Mutating a minibinder against holo-[acyl-carrier-protein] synthase

The target is holo-[acyl-carrier-protein] synthase, with this sequence: MIVGLGTDIVEIERIEQKVPQAGDHEALAKCRLAKRVLTESEMAIFVASSKPGRYLAKRFAAKEAAAKALGTGIGRGVSFQHIEISNDANGAPQVNFSGGAAERLALLSGVRGHLSIADEKHYATATVILES

The starting design is an 81-residue minibinder: DRVRRELLRELRRAIREARRVLREFGDAADPKDIRWFNLIARLAAKGALRDISDIRDVVQLIRRIVRRIRRRHRRRRRRRR

This is the structural model for those sequences.
Amino acid sequence: MIVGLGTDIVEIERIEQKVPQAGDHEALAKCRLAKRVLTESEMAIFVASSKPGRYLAKRFAAKEAAAKALGTGIGRGVSFQHIEISNDANGAPQVNFSGGAAERLALLSGVRGHLSIADEKHYATATVILES
Amino acid sequence: DRVRRELLRELRRAIREARRVLREFGDAADPKDIRWFNLIARLAAKGALRDISDIRDVVQLIRRIVRRIRRRHRRRRRRRR
């Protein structure tokens, strides 16, 4: 049973403007937007990334979509840090909830989320479905 | 699938080498590089690194960390002479 649905679209250049160049690991680690949006595990990948701006844009879109699916958006006890994007055994994106996001998911009687991410030259989009 | 498996083997080798270098020359290591290595090693142990481009990128970061440690160690040896 579907208990939530959210989508978001992000202009990649808007994110890239705030992100230091690939390979500048110290500057990437200090990126304010990345620190706000990414978990510690995601930050490690971002710092290593050959395309850090695109990585961050996809995570931003995915977490915004997840928060919309929870019915709150980012805020009201749901933060970016409560939403972690990983990959399953096949390399497909997977969403995981903790803290206030997990509490909100439980209020919806949700047990898991499903995530799809797509990107083109200029845009990244994400869709999240929550199921019971 | 074959490519991912090969990259994961390469990642394990890179992690093993980095651990050896840190045991031998860890006093030459930048603390920030140690933190990045430890986070990557933890992700690898959890099986969390599955995206081919992410695996490639973290392998290159580990190799760069190892090169920095070896280079800094060589400089310390030259100063003692």
């Amino acid at each position: 049973m579907i208990v939530g649905l959210g989508t978001d679209i992000v202009e990649i250049e808007r994110i890239e403007q705030k992100v230091p160049q690939a390979g500048d690991h110290e500057a990437l680690a200090k990126c304010r937007l990345a620190k706000r949006v990414l978990t510690e595990s995601e930050m490690a990948i971002f710092v290593a990334s050959s395309k850090p701006g695109r990585y961050l844009a996809k995570r931003f879109a995915a977490k915004e979509a997840a928060a919309k699916a929870l019915g709150t958006g980012i805020g009201r006890g749901v933060s970016f840090q409560h939403i972690e994007i990983s990959n399953d055994a096949n390399g497909a994106p997977q969403v995981n909830f903790s803290g206030g996001a997990a509490e909100r998911l439980a209020l919806l009687s949700g047990v898991r989320g499903h995530l799809s991410i797509a990107d083109e030259k200029h845009y990244a989009t994400a869709t999240v479905i929550l199921e019971s | 699938d074959r490519v991912r498996r090969e990259l994961l083997r390469e990642l394990r080798r890179a992690i093993r080498e980095a651990r050896r270098v840190l045991r031998e020359f860890g006093d030459a290591a930048d603390p920030k590089d140690i933190r990045w290595f430890n986070l990557i090693a933890r992700l690898a142990a959890k099986g969390a690194l599955r995206d081919i481009s992410d695996i490639r990128d973290v392998v290159q970061l580990i190799r760069r960390i190892v090169r920095r440690i070896r280079r800094r160690h060589r400089r310390r040896r030259r100063r003692r002479r």

Every structure and binding outcome here is computed, and nothing has been measured.

With R50→Y + D57→E, is predicted binding tightened or loosened? Loosened, and greatly. In the starting binder, loop residue R50 grazes the target around N87, while D57, on the third helix, hydrogen bonds to the target's S50 and its backbone. The variant has no reliable placement on the target, so both mutations are dropped without our learning which is to blame.

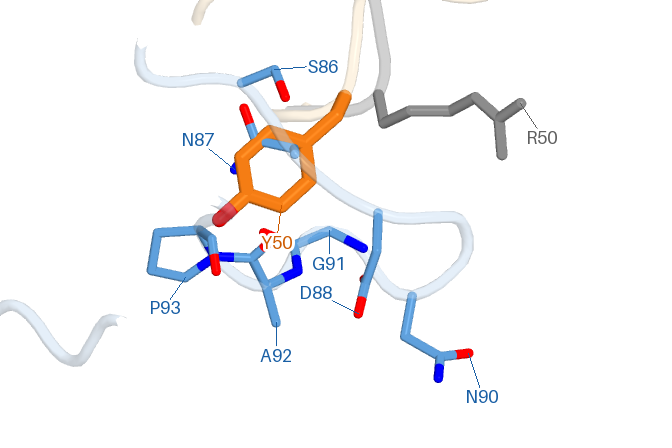
R50→Y on the earlier pose, near the target's N87 and D88, with the old side chain gray, the new one orange and target residues blue. Only one of the repeated predictions is pictured each time, with dashes for its possible hydrogen bonds; a bond that most other predictions lack is treated as absent in the text.

Would R50→H + D54→L compromise the binder's hold? Yes, the model expects a much weaker one. The binder's D54, on the third helix, rests against the target's I45. Leucine might seem a natural partner for isoleucine, but the pair of mutations leaves the complex too uncertain to show whether they meet.

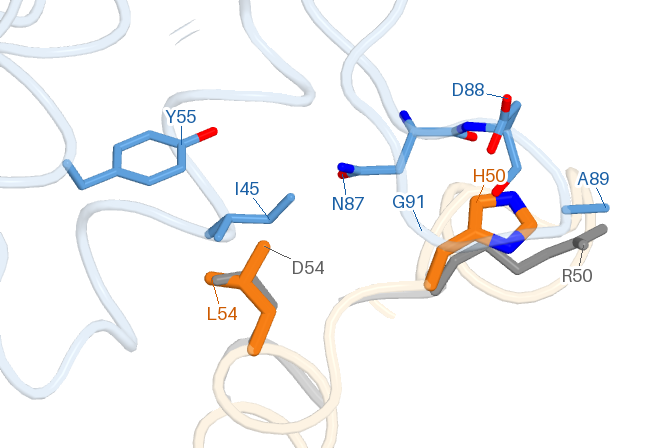
R50→H + D54→L on the earlier pose, with the target's I45, Y55 and N87.

In the model, does K32→R + D54→T tighten or loosen the complex? It loosens it sharply. K32, on the binder's second helix, forms a salt bridge with the target's E26. Arginine keeps that positive charge, while threonine removes the negative one beside the target's I45. No dependable structure emerges, and the starting binder remains the best design so far.

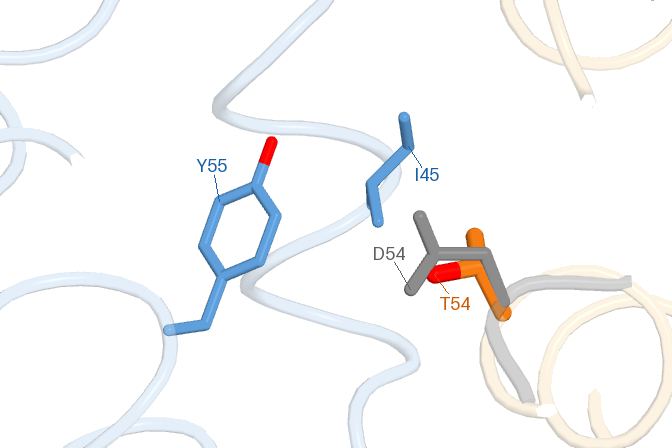
D54→T on the earlier pose, beside the target's I45 and Y55.

Would A48→R + R50→N be a gain or a loss for binding? A large predicted gain. The binder's A48, in the loop, has no consistent partner, but arginine reaches a salt bridge with the target's E84. Where R50 only brushed the surface, N50 hydrogen bonds to the backbone of the target's N87 and D88 and nestles against both and A89. A short amide plausibly suits this exposed backbone, though either mutation could be driving the gain. Both are carried forward.

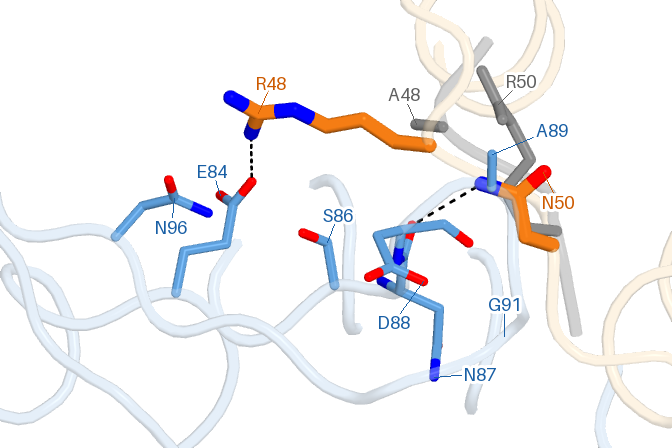
A48→R + R50→N, with the target's E84, N87, D88 and A89.

Consider L61→Y + R80→N. Does it raise, lower or preserve predicted binding? It raises it. On the binder's third helix, L61 lies against the target's H25 and A48, and the larger tyrosine ring adds V47, although the binder's D57 slips off the target's A48. Position 80 has no lasting contact before or after, so the tyrosine is the likelier cause, but it is not tested alone. This becomes the best design so far.

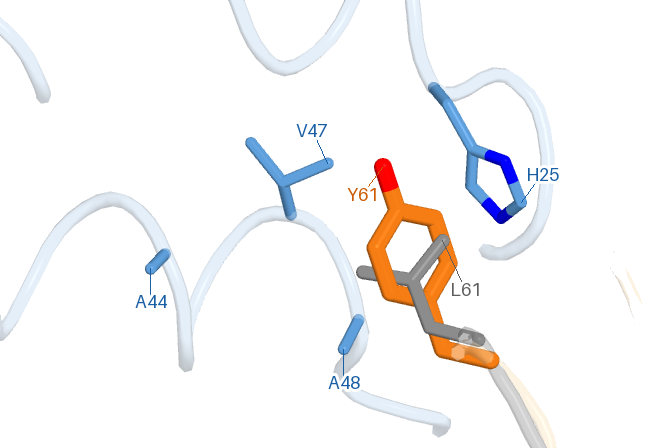
L61→Y, with the target's H25, V47 and A48.

Does I40→V + R48→Y strengthen the binder's hold? No, predicted binding stays roughly where it was. Either residue at binder position 40 just skims the target's A44. In the best design so far, R48 only grazes the target's E84 and nearby residues, and tyrosine merely brushes N87, so the earlier salt bridge looks dispensable. Elsewhere, the binder's W36 gains a hydrogen bond to the backbone of the target's A44 but leaves M43, and the binder's R35 loses its salt bridge to the target's E40. Neither mutation is kept.

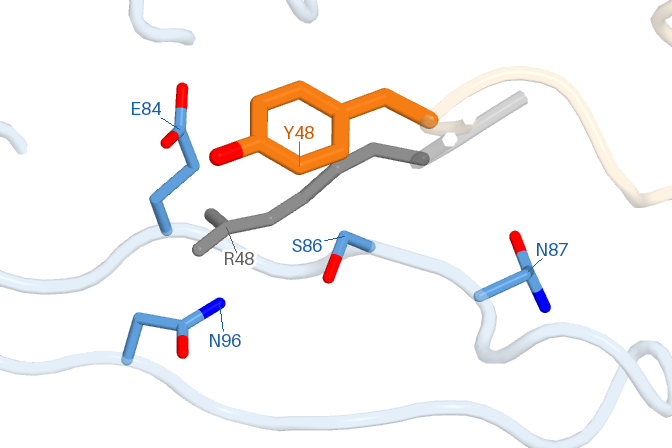
R48→Y, with the target's E84, S86 and N87.

With W36→S + Y61→R, is binding tightened or loosened? Much loosened, by the look of the prediction. W36, on the binder's second helix, covers the target's A29, M43, A44 and V47, and the binder's Y61 shares that largely nonpolar patch. Trading both rings for a small polar residue and a charged one probably sacrifices this packing, and the model can no longer settle on a complex.

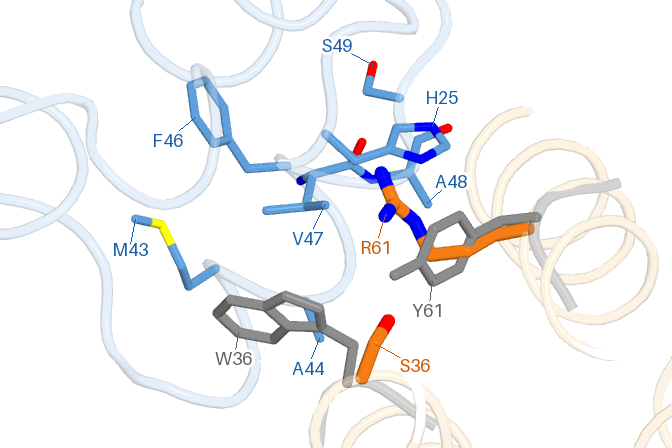
W36→S + Y61→R on the earlier pose, with the target's H25, M43, V47 and A48.

Would R4→E + L39→I compromise the hold? Unlikely, as the computed hold stays about the same. R4, on the binder's first helix, hydrogen bonds to the backbone of the target's N90, whereas glutamate only grazes A89, suggesting that this bond is optional. On the second helix, isoleucine sits against the target's E40 and A44 just as leucine does. The pair is not adopted.

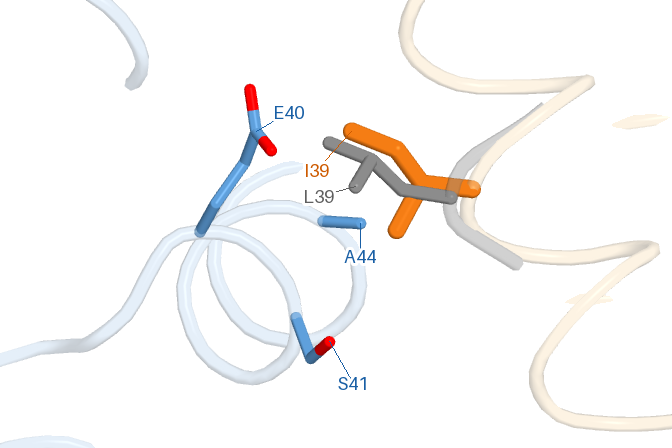
L39→I, with the target's E40, S41 and A44.

Does R4→S + I40→R tighten or loosen the modelled complex? It loosens it greatly, leaving no trustworthy arrangement. Serine would be unlikely to reach the target's N90, but the previous design loses that bond with little effect. Suspicion therefore falls on binder position 40, where a long, charged arginine replaces a nonpolar residue next to the target's A44, though these designs cannot prove it.

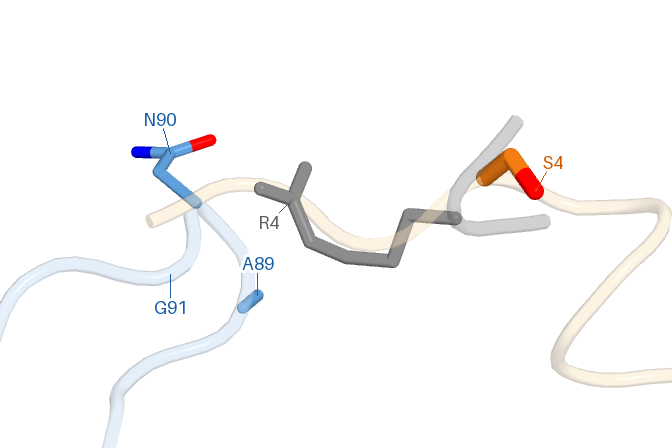
R4→S on the earlier pose, near the target's A89, N90 and G91.

Would W36→I + R48→H be a gain or a loss? Neither, according to the prediction. Of the four target residues under the tryptophan, isoleucine retains only A44, and the binder's Y61 also loses the target's V47. Histidine at 48 lightly touches the target's N87. The contacts don't explain why shedding so much packing costs so little. The best design so far keeps W36 and R48.

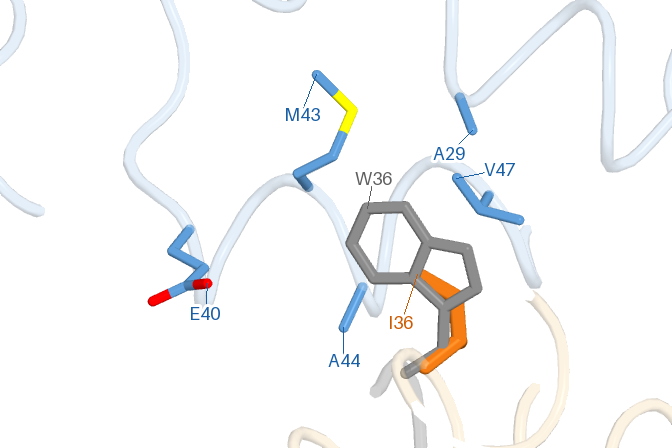
W36→I, with the target's A29, M43, A44 and V47.

Consider R48→L + D57→Q. Does it raise, lower or preserve binding? It lowers predicted binding a great deal. Leucine at 48 stays at the fringe, by the target's S86 and N87. Glutamine at 57 keeps the hydrogen bonds to the target's S50 and adds one to S49, so the contacts do not account for the drop. Aspartate's charge or shorter reach may matter, or leucine may suit the binder's loop poorly.

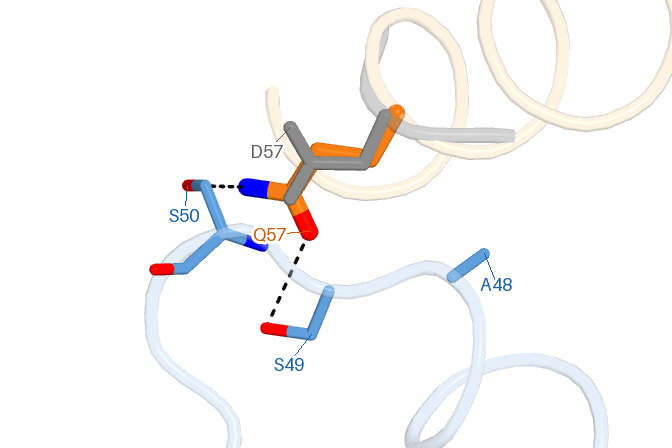
D57→Q, with the target's A48, S49 and S50.

Does K32→M + L49→A strengthen the hold? No, modelled binding gets weaker. By now the binder's K32 is only in passing contact with the target's E26, and methionine is just as loosely placed by A29. The clearer change is in the binder's loop, where L49 leans on the target's I45 and alanine falls short. That missing hydrophobic contact is the more plausible cost.

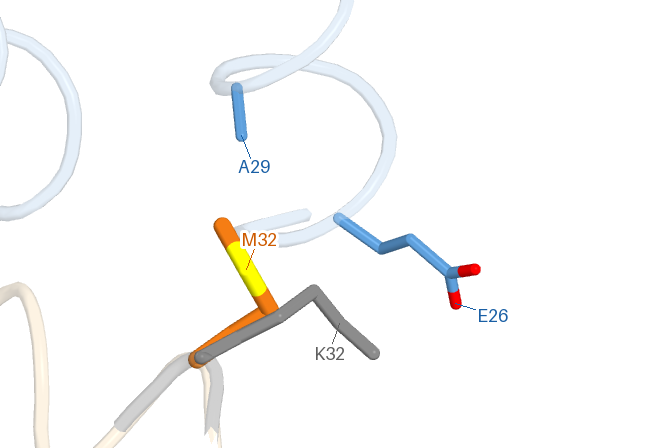
K32→M, with the target's E26 and A29.

With R48→I + N50→D, is predicted binding tightened or loosened? Heavily loosened, with the binder's position left in doubt. Aspartate is about the size of asparagine but lacks the amide that can donate hydrogen bonds to the backbone of the target's N87 and D88. It also brings negative charge toward D88 just as the positive R48 is removed. Either mutation could contribute.

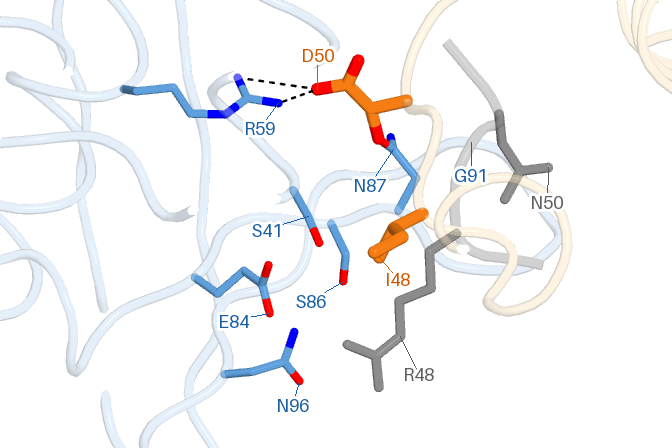
R48→I + N50→D, with the target's E84, S86 and N87.

Would D57→N + R64→L compromise the hold? Yes, severely in the prediction. Asparagine keeps aspartate's shape by the target's S49 and S50 but drops its charge, and leucine replaces the arginine that lies against the target's H25 further along the binder's third helix. No convincing complex remains. This fits a need for the carboxylate, though R64 could matter too.

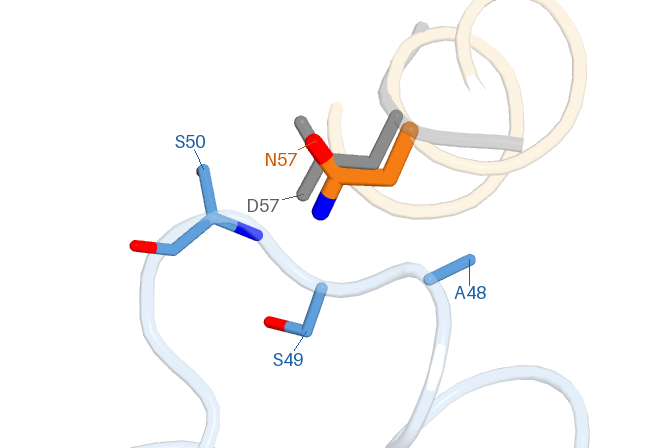
D57→N on the earlier pose, with the target's A48, S49 and S50.

In the model, does W36→L + D57→L tighten or loosen the complex? It loosens it drastically, and the binder finds no clear resting place. Leucine at 36 offers less surface for the target's M43 and V47, although isoleucine was tolerated there. Leucine at 57 has no side-chain group to hydrogen bond with the target's S50, making it the stronger suspect.

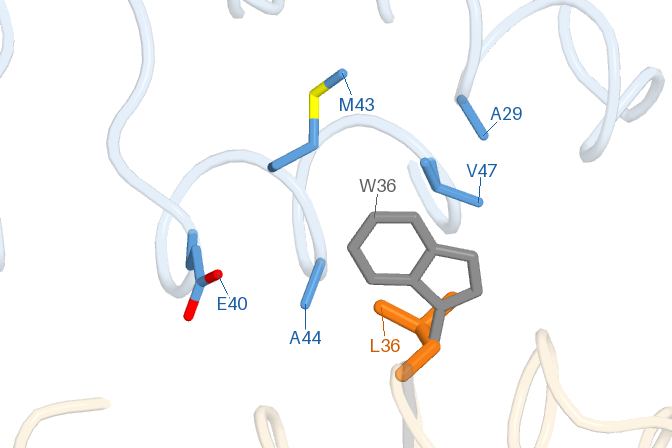
W36→L on the earlier pose, with the target's A29, M43, A44 and V47.

Would R35→K + D57→G be a gain or a loss? A large computed loss. On the binder's second helix, lysine preserves the salt bridge to the target's E40. Glycine gives up all the hydrogen bonds to the target's S50, only grazes A48 and may destabilize its own helix, while the binder's Y61 comes away from the target's V47. The evidence points mainly to position 57.

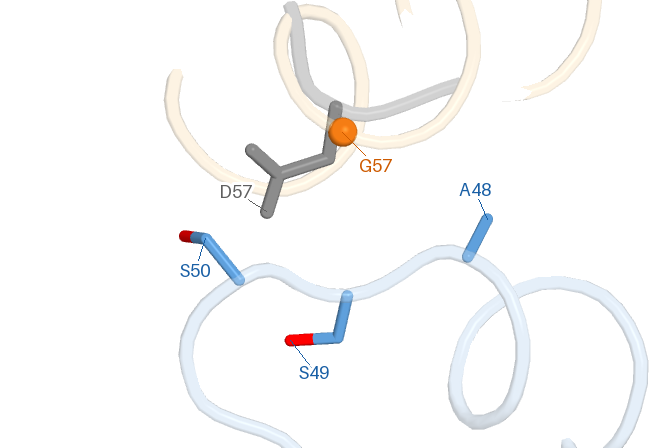
D57→G, with the target's A48, S49 and S50.

Consider N50→K + D57→S. Does it raise, lower or preserve predicted binding? It lowers it steeply. Lysine replaces the compact amide against the target's N87 and D88, and serine offers the target's S50 a shorter, uncharged partner. Both hydrogen-bonding sites are probably disturbed, but the structure is too uncertain to say how.

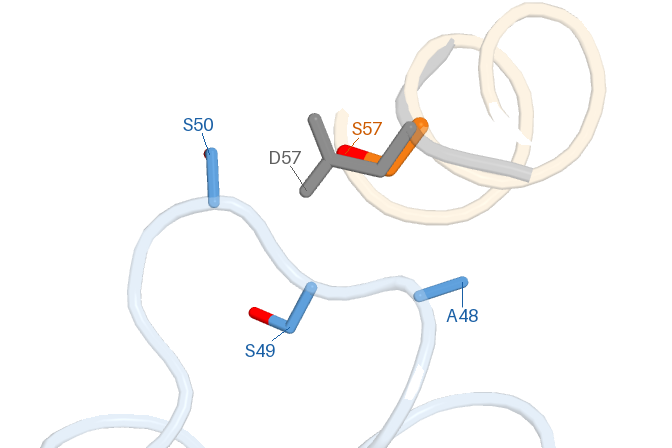
D57→S on the earlier pose, with the target's A48, S49 and S50.

The best design overall carries A48→R + R50→N + L61→Y + R80→N. It is predicted to bind far better than the starting binder, with a confidently modelled interface. Its sequence is: DRVRRELLRELRRAIREARRVLREFGDAADPKDIRWFNLIARLAAKGRLNDISDIRDVVQYIRRIVRRIRRRHRRRRRRNR

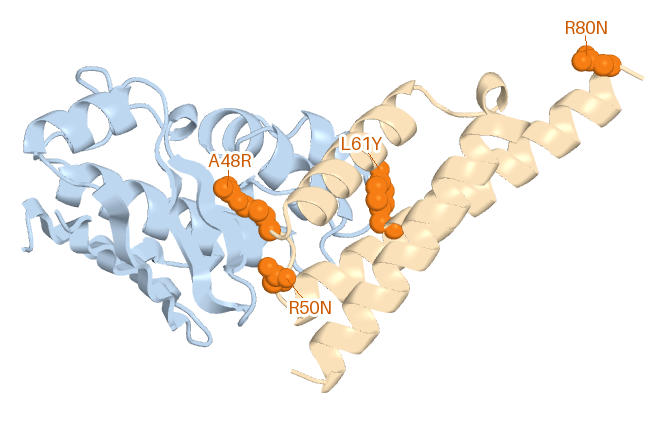
The whole final complex, with the target pale blue, the binder pale orange and the mutated side chains as orange spheres.

The predictions favor a binder that covers the target's helical surface with nonpolar side chains and hydrogen bonds to the loops nearby. On the binder, that means tyrosine at 61 over the target's H25, V47 and A48, a sizeable hydrophobic residue at 36 and at 39 against A44, and leucines at 43 and 49 against I45. For the polar contacts, they favor aspartate at binder position 57, facing the target's S50, and asparagine at 50, facing the backbone of N87 and D88. Binder positions 4 and 48 seem more forgiving, although designs with leucine or isoleucine at 48 fare badly.

Above all, the predictions argue against replacing the binder's D57, since every design that does so is far worse. They also discourage replacing D54, putting a charge at 40 or 50, shrinking L49, and swapping both aromatic rings for polar residues. Because the mutations all come in pairs, each of these single-position lessons remains an inference.